# Fitting a minibinder to a DUF2625 protein

The target is a DUF2625 domain-containing protein from Eubacteriales, and the sequence here may be just one domain of it. The binding site spans its N-terminal helix, a later helical stretch and the neighbouring strands and loops. Every structure and outcome below is predicted, not measured.

Target sequence: MKSEMLLKELNIKENVWFFKDTDNKIIEDFKNKYDMFKDKFFYDQFINSGGFIVDNWIRIYGCGILNVVEKNILYNKDNYVDILIGEDILGGLFALKNEYVYYYAPDSNEWENLEIYYTQFLNWILNSPDNVNKFYQYFRWNNWKKDCKNIKITEGILFYPLLQFEYDIEKRSKKVISIDELIRLNLRL

The starting binder, with 92 residues and three helices: RIGKKERMNFFSSPRKQQKGGDGDDDNDAVLLQILMQLLMERIQKLKEELRDDDNDSDDDEKKEIKKEISEIMKEIFKLAMELAASKKKKKK

Structure prediction before any mutation:
């Protein structure tokens, strides 16, 4: 199934910031690197959009401003996963490995197999906000929707104490920093 | 540390009872369901626009909204038929 219908609906969905524009150089690099996935739905989706952001929190990469090729060059150097597919504002990473979605958790600093396929992951982030809230229940503060509206696409939120330590999320101090700095911190790079 | 086990409980997949040689077919069914849900959400918002007292739209504007709802309903029906056809292929 082609991604065109999904991408059309994402472009008009209220809580989704959709990036329509693609970059031909990024598409070419993506096709060269990930040709083994050419028949997969995510492949078609990624080459036909610049990525998208759900609730200013989860960012799904593409061949544009949310540059999937660059993120994989930077943060999947050891090829532990097959492809990084997204991030969140905590500096967590989403990836595919053996068709399953994995999450790099900033509070454990480990990859976790979520045991769902990519399309189930899409359904979760787009149509299951209560389950997304439960997934993030220890890391979403009461005013998170309002606070996250002001976060730029290149930014994330650093918490103190760090998320590896048990602490009330409402009492942590928060600092907006570069998402790339936050990802490097979580990966220990 | 409260993280890893509790997080996985929210993602646990009881759907593994379907032993899957047909992952692509299952992906198509999930994608059709995603699209139908997104279209239903659009219809709900359009219905709210028809009821909104602050939207003193004339008859032509209301007619256009009703036309869009009808077009979305036709698309939902088409997707439902594709989903039903996909399930028949799996059964055979």
């Amino acid at each position: 199934m082609k991604s065109e219908m999904l991408l059309k609906e994402l472009n008009i969905k209220e809580n989704v910031w959709f990036f329509k524009d693609t970059d031909n150089k990024i598409i070419e690099d993506f096709k060269n690197k990930y040709d083994m996935f050419k028949d997969k739905f995510f492949y078609d989706q990624f080459i036909n959009s610049g990525g998208f952001i759900v609730d200013n929190w989860i960012r799904i990469y593409g061949c544009g401003i949310l540059n999937v090729v660059e993120k994989n060059i930077l943060y999947n150097k050891d090829n532990y996963v097959d492809i990084l597919i997204g991030e969140d504002i905590l500096g967590g990473l989403f990836a595919l490995k053996n068709e399953y979605v994995y999450y790099y958790a900033p509070d454990s600093n480990e990859w976790e197999n979520l045991e769902i396929y990519y399309t189930q992951f899409l359904n979760w982030i787009l149509n299951s906000p209560d389950n997304v809230n439960k997934f993030y229940q220890y890391f979403r503060w009461n005013n998170w929707k309002k606070d996250c509206k002001n976060i730029k696409i290149t930014e994330g939120i650093l918490f103190y104490p760090l998320l590896q330590f048990e602490y009330d999320i409402e009492k942590r101090s928060k600092k907006v920093i570069s998402i790339d700095e936050l990802i490097r911190l979580n990966l220990r790079l | 540390r409260i993280g890893k086990k509790e997080r996985m409980n929210f993602f646990s997949s009881p759907r593994k009872q379907q032993k899957g040689g047909d992952g692509d077919d299952d992906n198509d069914a999930v994608l059709l369901q995603i699209l139908m849900q997104l279209l239903m959400e659009r219809i709900q918002k359009l219905k709210e626009e028809l009821r909104d007292d602050d939207n003193d739209s004339d008859d032509d504007e209301k007619k256009e909204i009703k036309k869009e709802i009808s077009e979305i309903m036709k698309e939902i029906f088409k997707l439902a038929m594709e989903l039903a056809a996909s399930k028949k292929k799996k059964k055979k």

Each candidate makes a few replacements in the parent, the best binder so far, and is compared with it.

## Helix 1 and the linking loop

What happens with Arg1Gln, Arg7Lys and Leu39His? The candidate ranks far lower, and the model cannot place it reliably. In the parent, Arg1 lies against target Ser108 and Leu39 against target Glu9. Arg7 rests on the target's Tyr103 and Phe135 while forming salt bridges with Asp107 and Glu112. Lysine keeps the charge but lacks arginine's flat, branched tip, a plausible but unisolated cause.

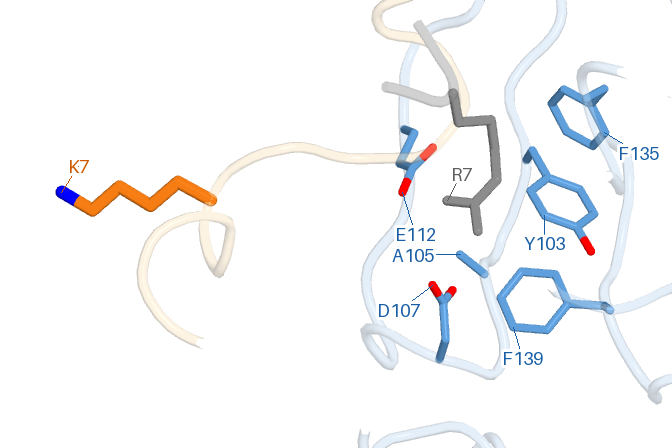
Arg7Lys laid onto the parent's pose near target Tyr103, Asp107, Glu112 and Phe135, with the old side chain gray, the new one orange and target residues blue. Throughout, dashed lines are the polar contacts of just the one model drawn; only those that persist from model to model count as bonds in the text.

How do Gly3Asn and Lys16Asn fare? Predicted affinity is about the same, so the parent stays. Gly3 only grazed the target, while Lys16 had a salt bridge with target Glu115. Neither asparagine finds a steady partner, which suggests that the bridge is dispensable.

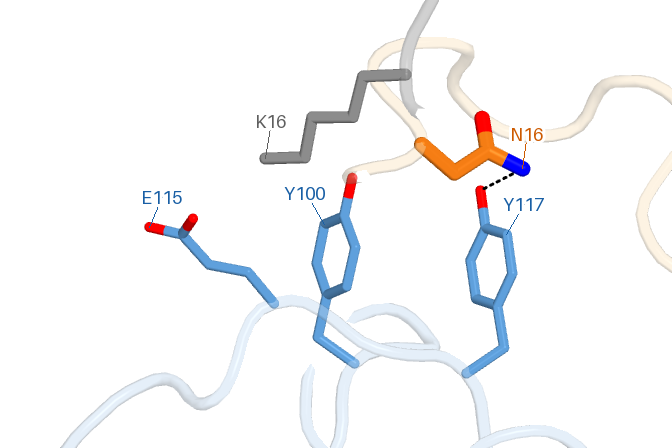
Lys16Asn with target Tyr100, Glu115 and Tyr117.

What about Lys16Asp with Asn27Glu? The ranking again holds level. Reversing the charge at position 16 removes the same bridge, and Glu27 stays against target Thr119 without asparagine's hydrogen bond. Neither polar link appears essential.

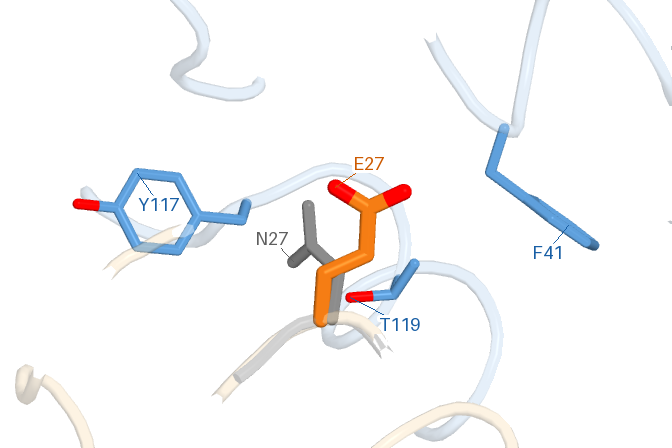
Asn27Glu with target Phe41, Tyr117 and Thr119.

## Helix 2 and the approach to it

What do Asp22Pro and Arg42His do? The modelled interaction gets stronger, and this candidate becomes the parent. Asp22 had no steady partner, whereas Pro22 sits on target Tyr117, a familiar pairing of proline with an aromatic ring. His42 trades arginine's salt bridge to target Glu9 for a hydrogen bond and packing, and still touches Ile12. Either replacement could be responsible.

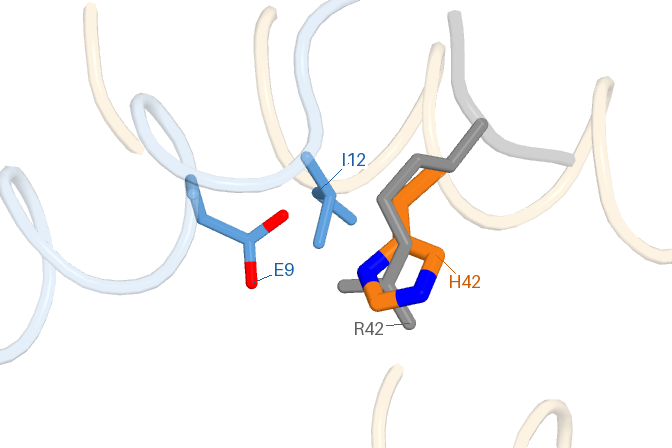
Arg42His with target Glu9 and Ile12.

How does the new parent respond to Pro22Met and Leu31Asn? It becomes much less likely to bind, by the model, with no dependable pose. Methionine replaces the ring that met target Tyr117. Asparagine puts a polar amide where Leu31 nestled against target Lys2 and Phe41, probably a poor match for that greasy contact.

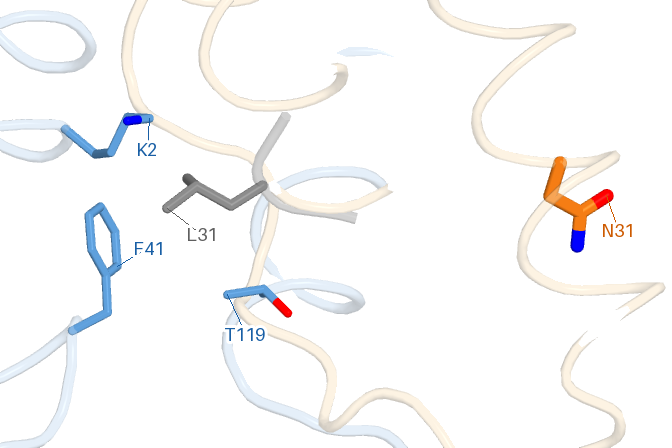
Leu31Asn laid onto the parent's pose near target Lys2, Phe41 and Thr119.

And with Leu35Asn and Lys45Glu? Predicted affinity falls sharply, and the placement is again uncertain. Leu35 covered target Lys2, Met5 and Leu6, a nonpolar surface that asparagine is unlikely to suit. Lys45 donated a hydrogen bond to the backbone of target Ile12, which glutamate's carboxylate cannot do.

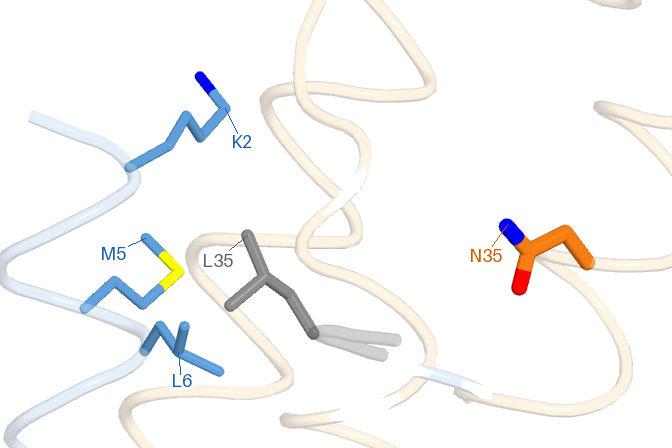
Leu35Asn laid onto the parent's pose near target Lys2, Met5 and Leu6.

## Contacts along the helices

Do Glu6Asp and Asp24His change anything? The candidate ranks about level, and the parent is kept. The shorter Asp6 loses glutamate's hydrogen bond to target Gln137, and His24 gives up a faint touch on target Lys40. Pro22 also leaves target Tyr117, so that contact may matter less than it seemed.

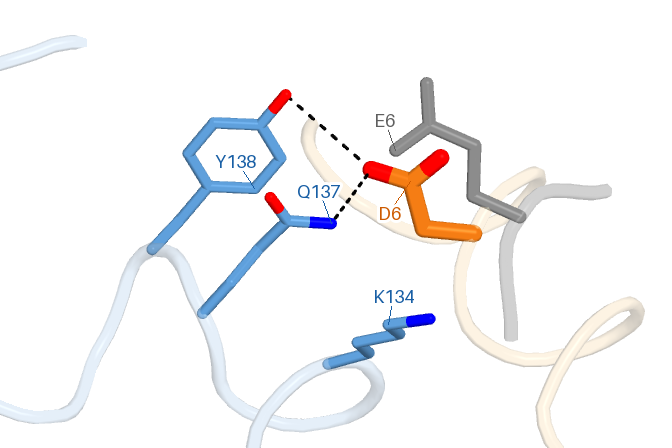
Glu6Asp with target Lys134, Gln137 and Tyr138.

What follows from Arg7Tyr, Leu31Asp and Leu39Phe? They are predicted to weaken binding greatly, leaving no trustworthy pose. Tyrosine cannot make Arg7's salt bridges, aspartate brings charge to Leu31's spot beside target Phe41, and phenylalanine adds bulk by target Glu9. Positions 7 and 31 have both featured in steep drops before, though never alone.

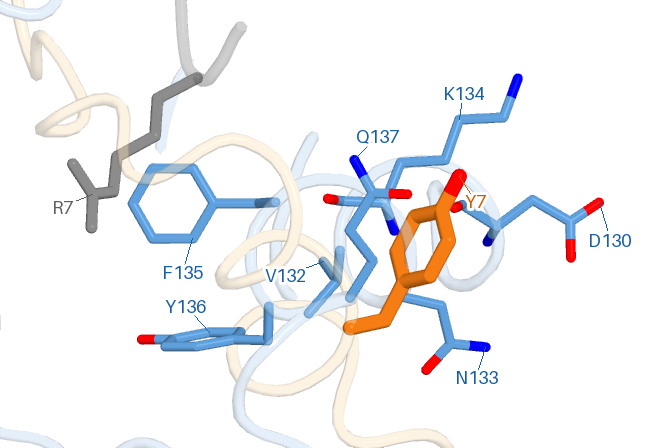
Arg7Tyr laid onto the parent's pose near target Lys134, Phe135, Tyr136 and Gln137.

Where do Glu6Lys, Ile34Ala and Leu79Ser lead? This candidate ranks far lower and has no settled placement. Besides reversing the charge near target Gln137, it shrinks Ile34, which lay on target Leu122 and Asn123, and Leu79, which reached target Met5 from helix 3. Lost nonpolar packing is a likely explanation.

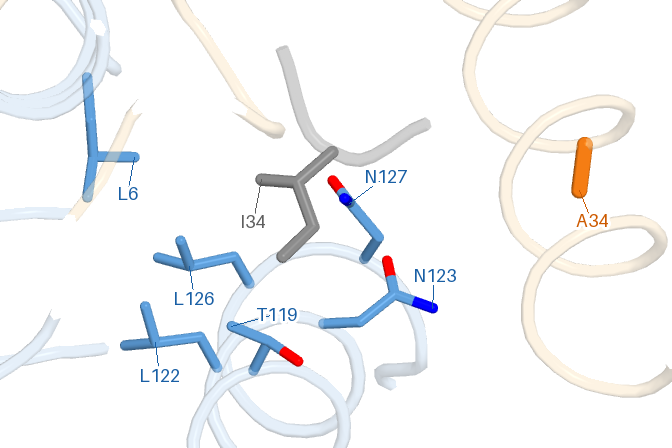
Ile34Ala laid onto the parent's pose near target Leu122, Asn123 and Leu126.

What is the effect of Lys4Tyr and Leu35Glu? The modelled interaction gets weaker. Position 4 gives up its salt bridge with target Glu110 and instead meets Asp107, Tyr138 and Phe139. Glu35 keeps target Met5 but loses Lys2 and Leu6, and binder Glu82 loses its bridge to that same lysine. Both polar substitutes for Leu35 have now accompanied a drop, suggesting a preference for hydrocarbon there.

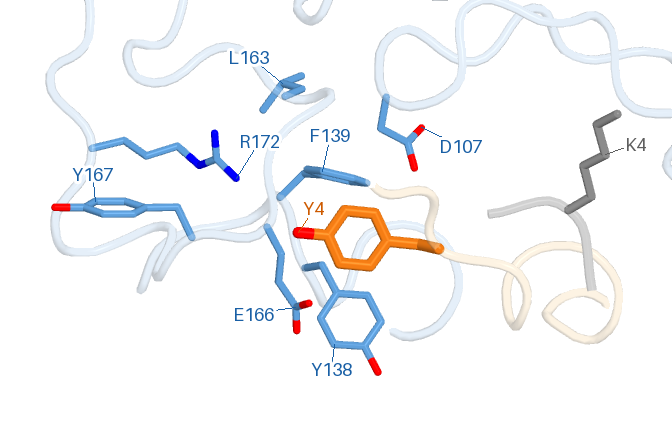
Lys4Tyr, with the parent laid onto the new pose, near target Asp107, Tyr138 and Phe139.

How about Arg1Tyr and Lys16Thr? Predicted affinity hardly moves. Tyr1 merely brushes the target where Arg1 had a backbone hydrogen bond to target Glu166, and Thr16 drops an already marginal contact with target Gln120. Both positions look peripheral.

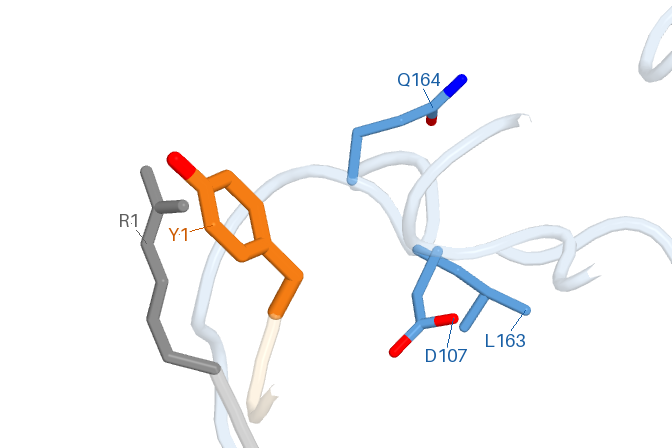
Arg1Tyr, with the parent laid onto the new pose, near target Asp107, Leu163 and Gln164.

What comes of Glu41Tyr and Leu79Gln? The binder is far less likely to bind, by the model, and cannot be positioned with confidence. Tyrosine removes the charge that paired with target Lys13, and glutamine makes the contact with target Met5 polar. This echoes Leu79Ser, but the lost salt bridge could matter as much.

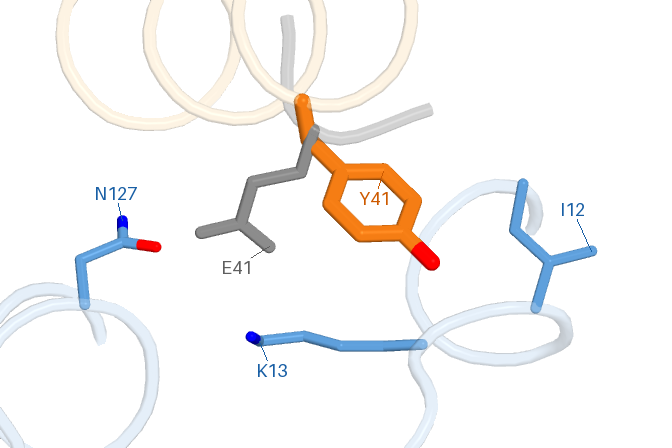
Glu41Tyr with target Ile12, Lys13 and Asn127.

## Around the target's later helices

What do Phe10Val and Ile34Leu bring? The candidate ranks higher and takes over as parent. Val10 still meets target Lys134 and Phe135, and Leu34 still meets target Leu122 and Asn123, so their contact partners do not explain the gain. A subtle reseating may contribute, since binder Leu31 now reaches target Thr119 and binder Leu79 reaches target Lys2.

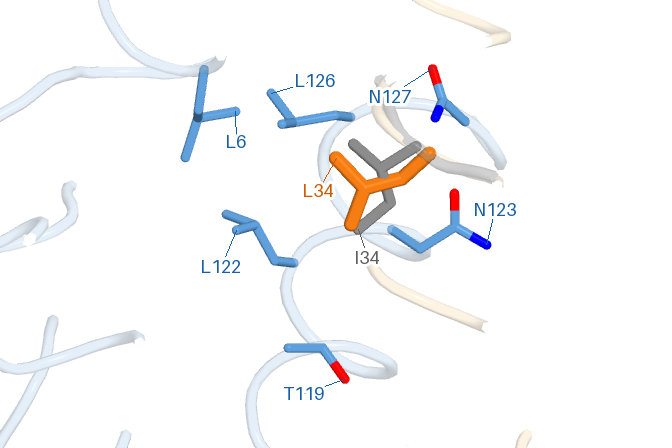
Ile34Leu with target Leu122, Asn123, Leu126 and Asn127.

How do Pro14Phe, Gln33Ile and Gln37Leu compare? They are predicted to strengthen binding, and all are carried forward. Pro14 had no steady partner, but Phe14 lies against target Gln120 and Trp124, with a backbone hydrogen bond to Gln120. Neighbouring binder Arg15 now engages target Leu114 and Glu115. Leu37 keeps glutamine's contact with target Asn127, and position 33 stays out of contact. The aromatic packing is an attractive explanation, as is removing a proline from a helix, but neither is tested alone.

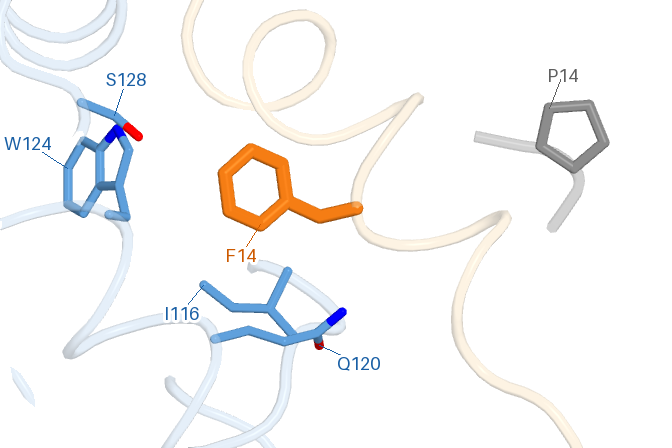
Pro14Phe, with the parent laid onto the new pose, near target Ile116, Gln120 and Trp124.

## The binder's tip, loop and flanks

What do Ile2Pro and Lys63Ala amount to? The modelled interaction is essentially unchanged, and the parent remains. Proline touches target Tyr138 as isoleucine did, and position 63 has no steady target contact either way.

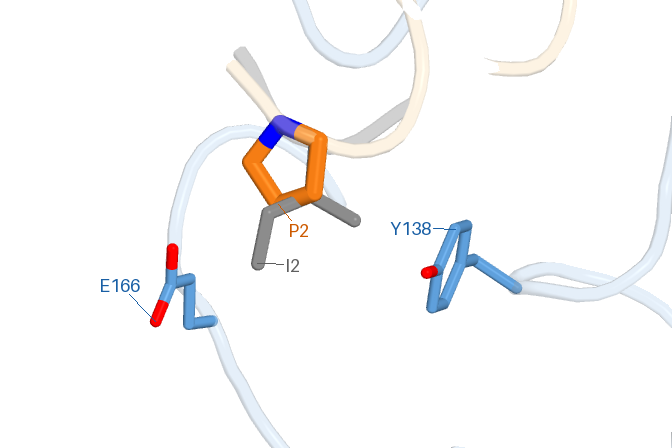
Ile2Pro with target Tyr138 and Glu166.

What happens with Gln18Tyr, Asp28Tyr and Leu39His? Predicted affinity is lower. Gln18 made hydrogen bonds to target Gln120 and the Glu115 backbone, while Tyr18 only skims the surface. Tyr28 trades aspartate's hydrogen bond with target Thr119 for packing on Met1. His39 gains a hydrogen bond to target Glu9 and contact with Met5, so the loop's lost bonds seem the likelier cost.

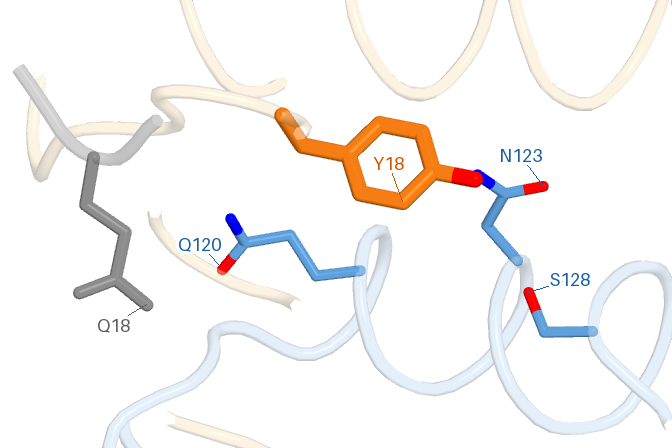
Gln18Tyr, with the parent laid onto the new pose, near target Gln120, Asn123 and Ser128.

## What the target wants

The best design carries Phe10Val, Pro14Phe, Asp22Pro, Gln33Ile, Ile34Leu, Gln37Leu and Arg42His. It ranks far higher than the start, with a confidently predicted interface.

Its sequence: RIGKKERMNVFSSFRKQQKGGPGDDDNDAVLLILLMLLLMEHIQKLKEELRDDDNDSDDDEKKEIKKEISEIMKEIFKLAMELAASKKKKKK

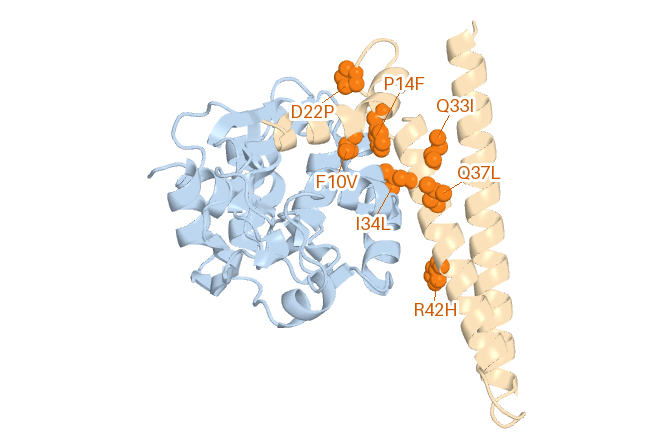
The final complex, with the target pale blue, the binder pale orange and side chains that differ from the start as orange spheres.

The predictions favor a nonpolar face on helices 2 and 3: binder Leu31, Leu35 and Leu79 around target Lys2, Met5, Leu6 and Phe41, with Leu34 on Leu122. On helix 1, they favor aromatic Phe11 and Phe14 against target Trp124, while valine suffices at position 10.

Around that packing, the favored design keeps binder Arg7 by target Asp107 and Glu112, binder Lys4 by target Glu110, and binder Glu41 by target Lys13. His42, Gln18 and Asp28 supply hydrogen bonds. Binder positions 1, 2 and 16 appear tolerant.

Because replacements came in groups, the cautions are inferences. The predictions argue against polar side chains at binder positions 31, 35 and 79, shrinking position 34, replacing Arg7, and putting bulky rings in place of the loop's hydrogen-bonding residues.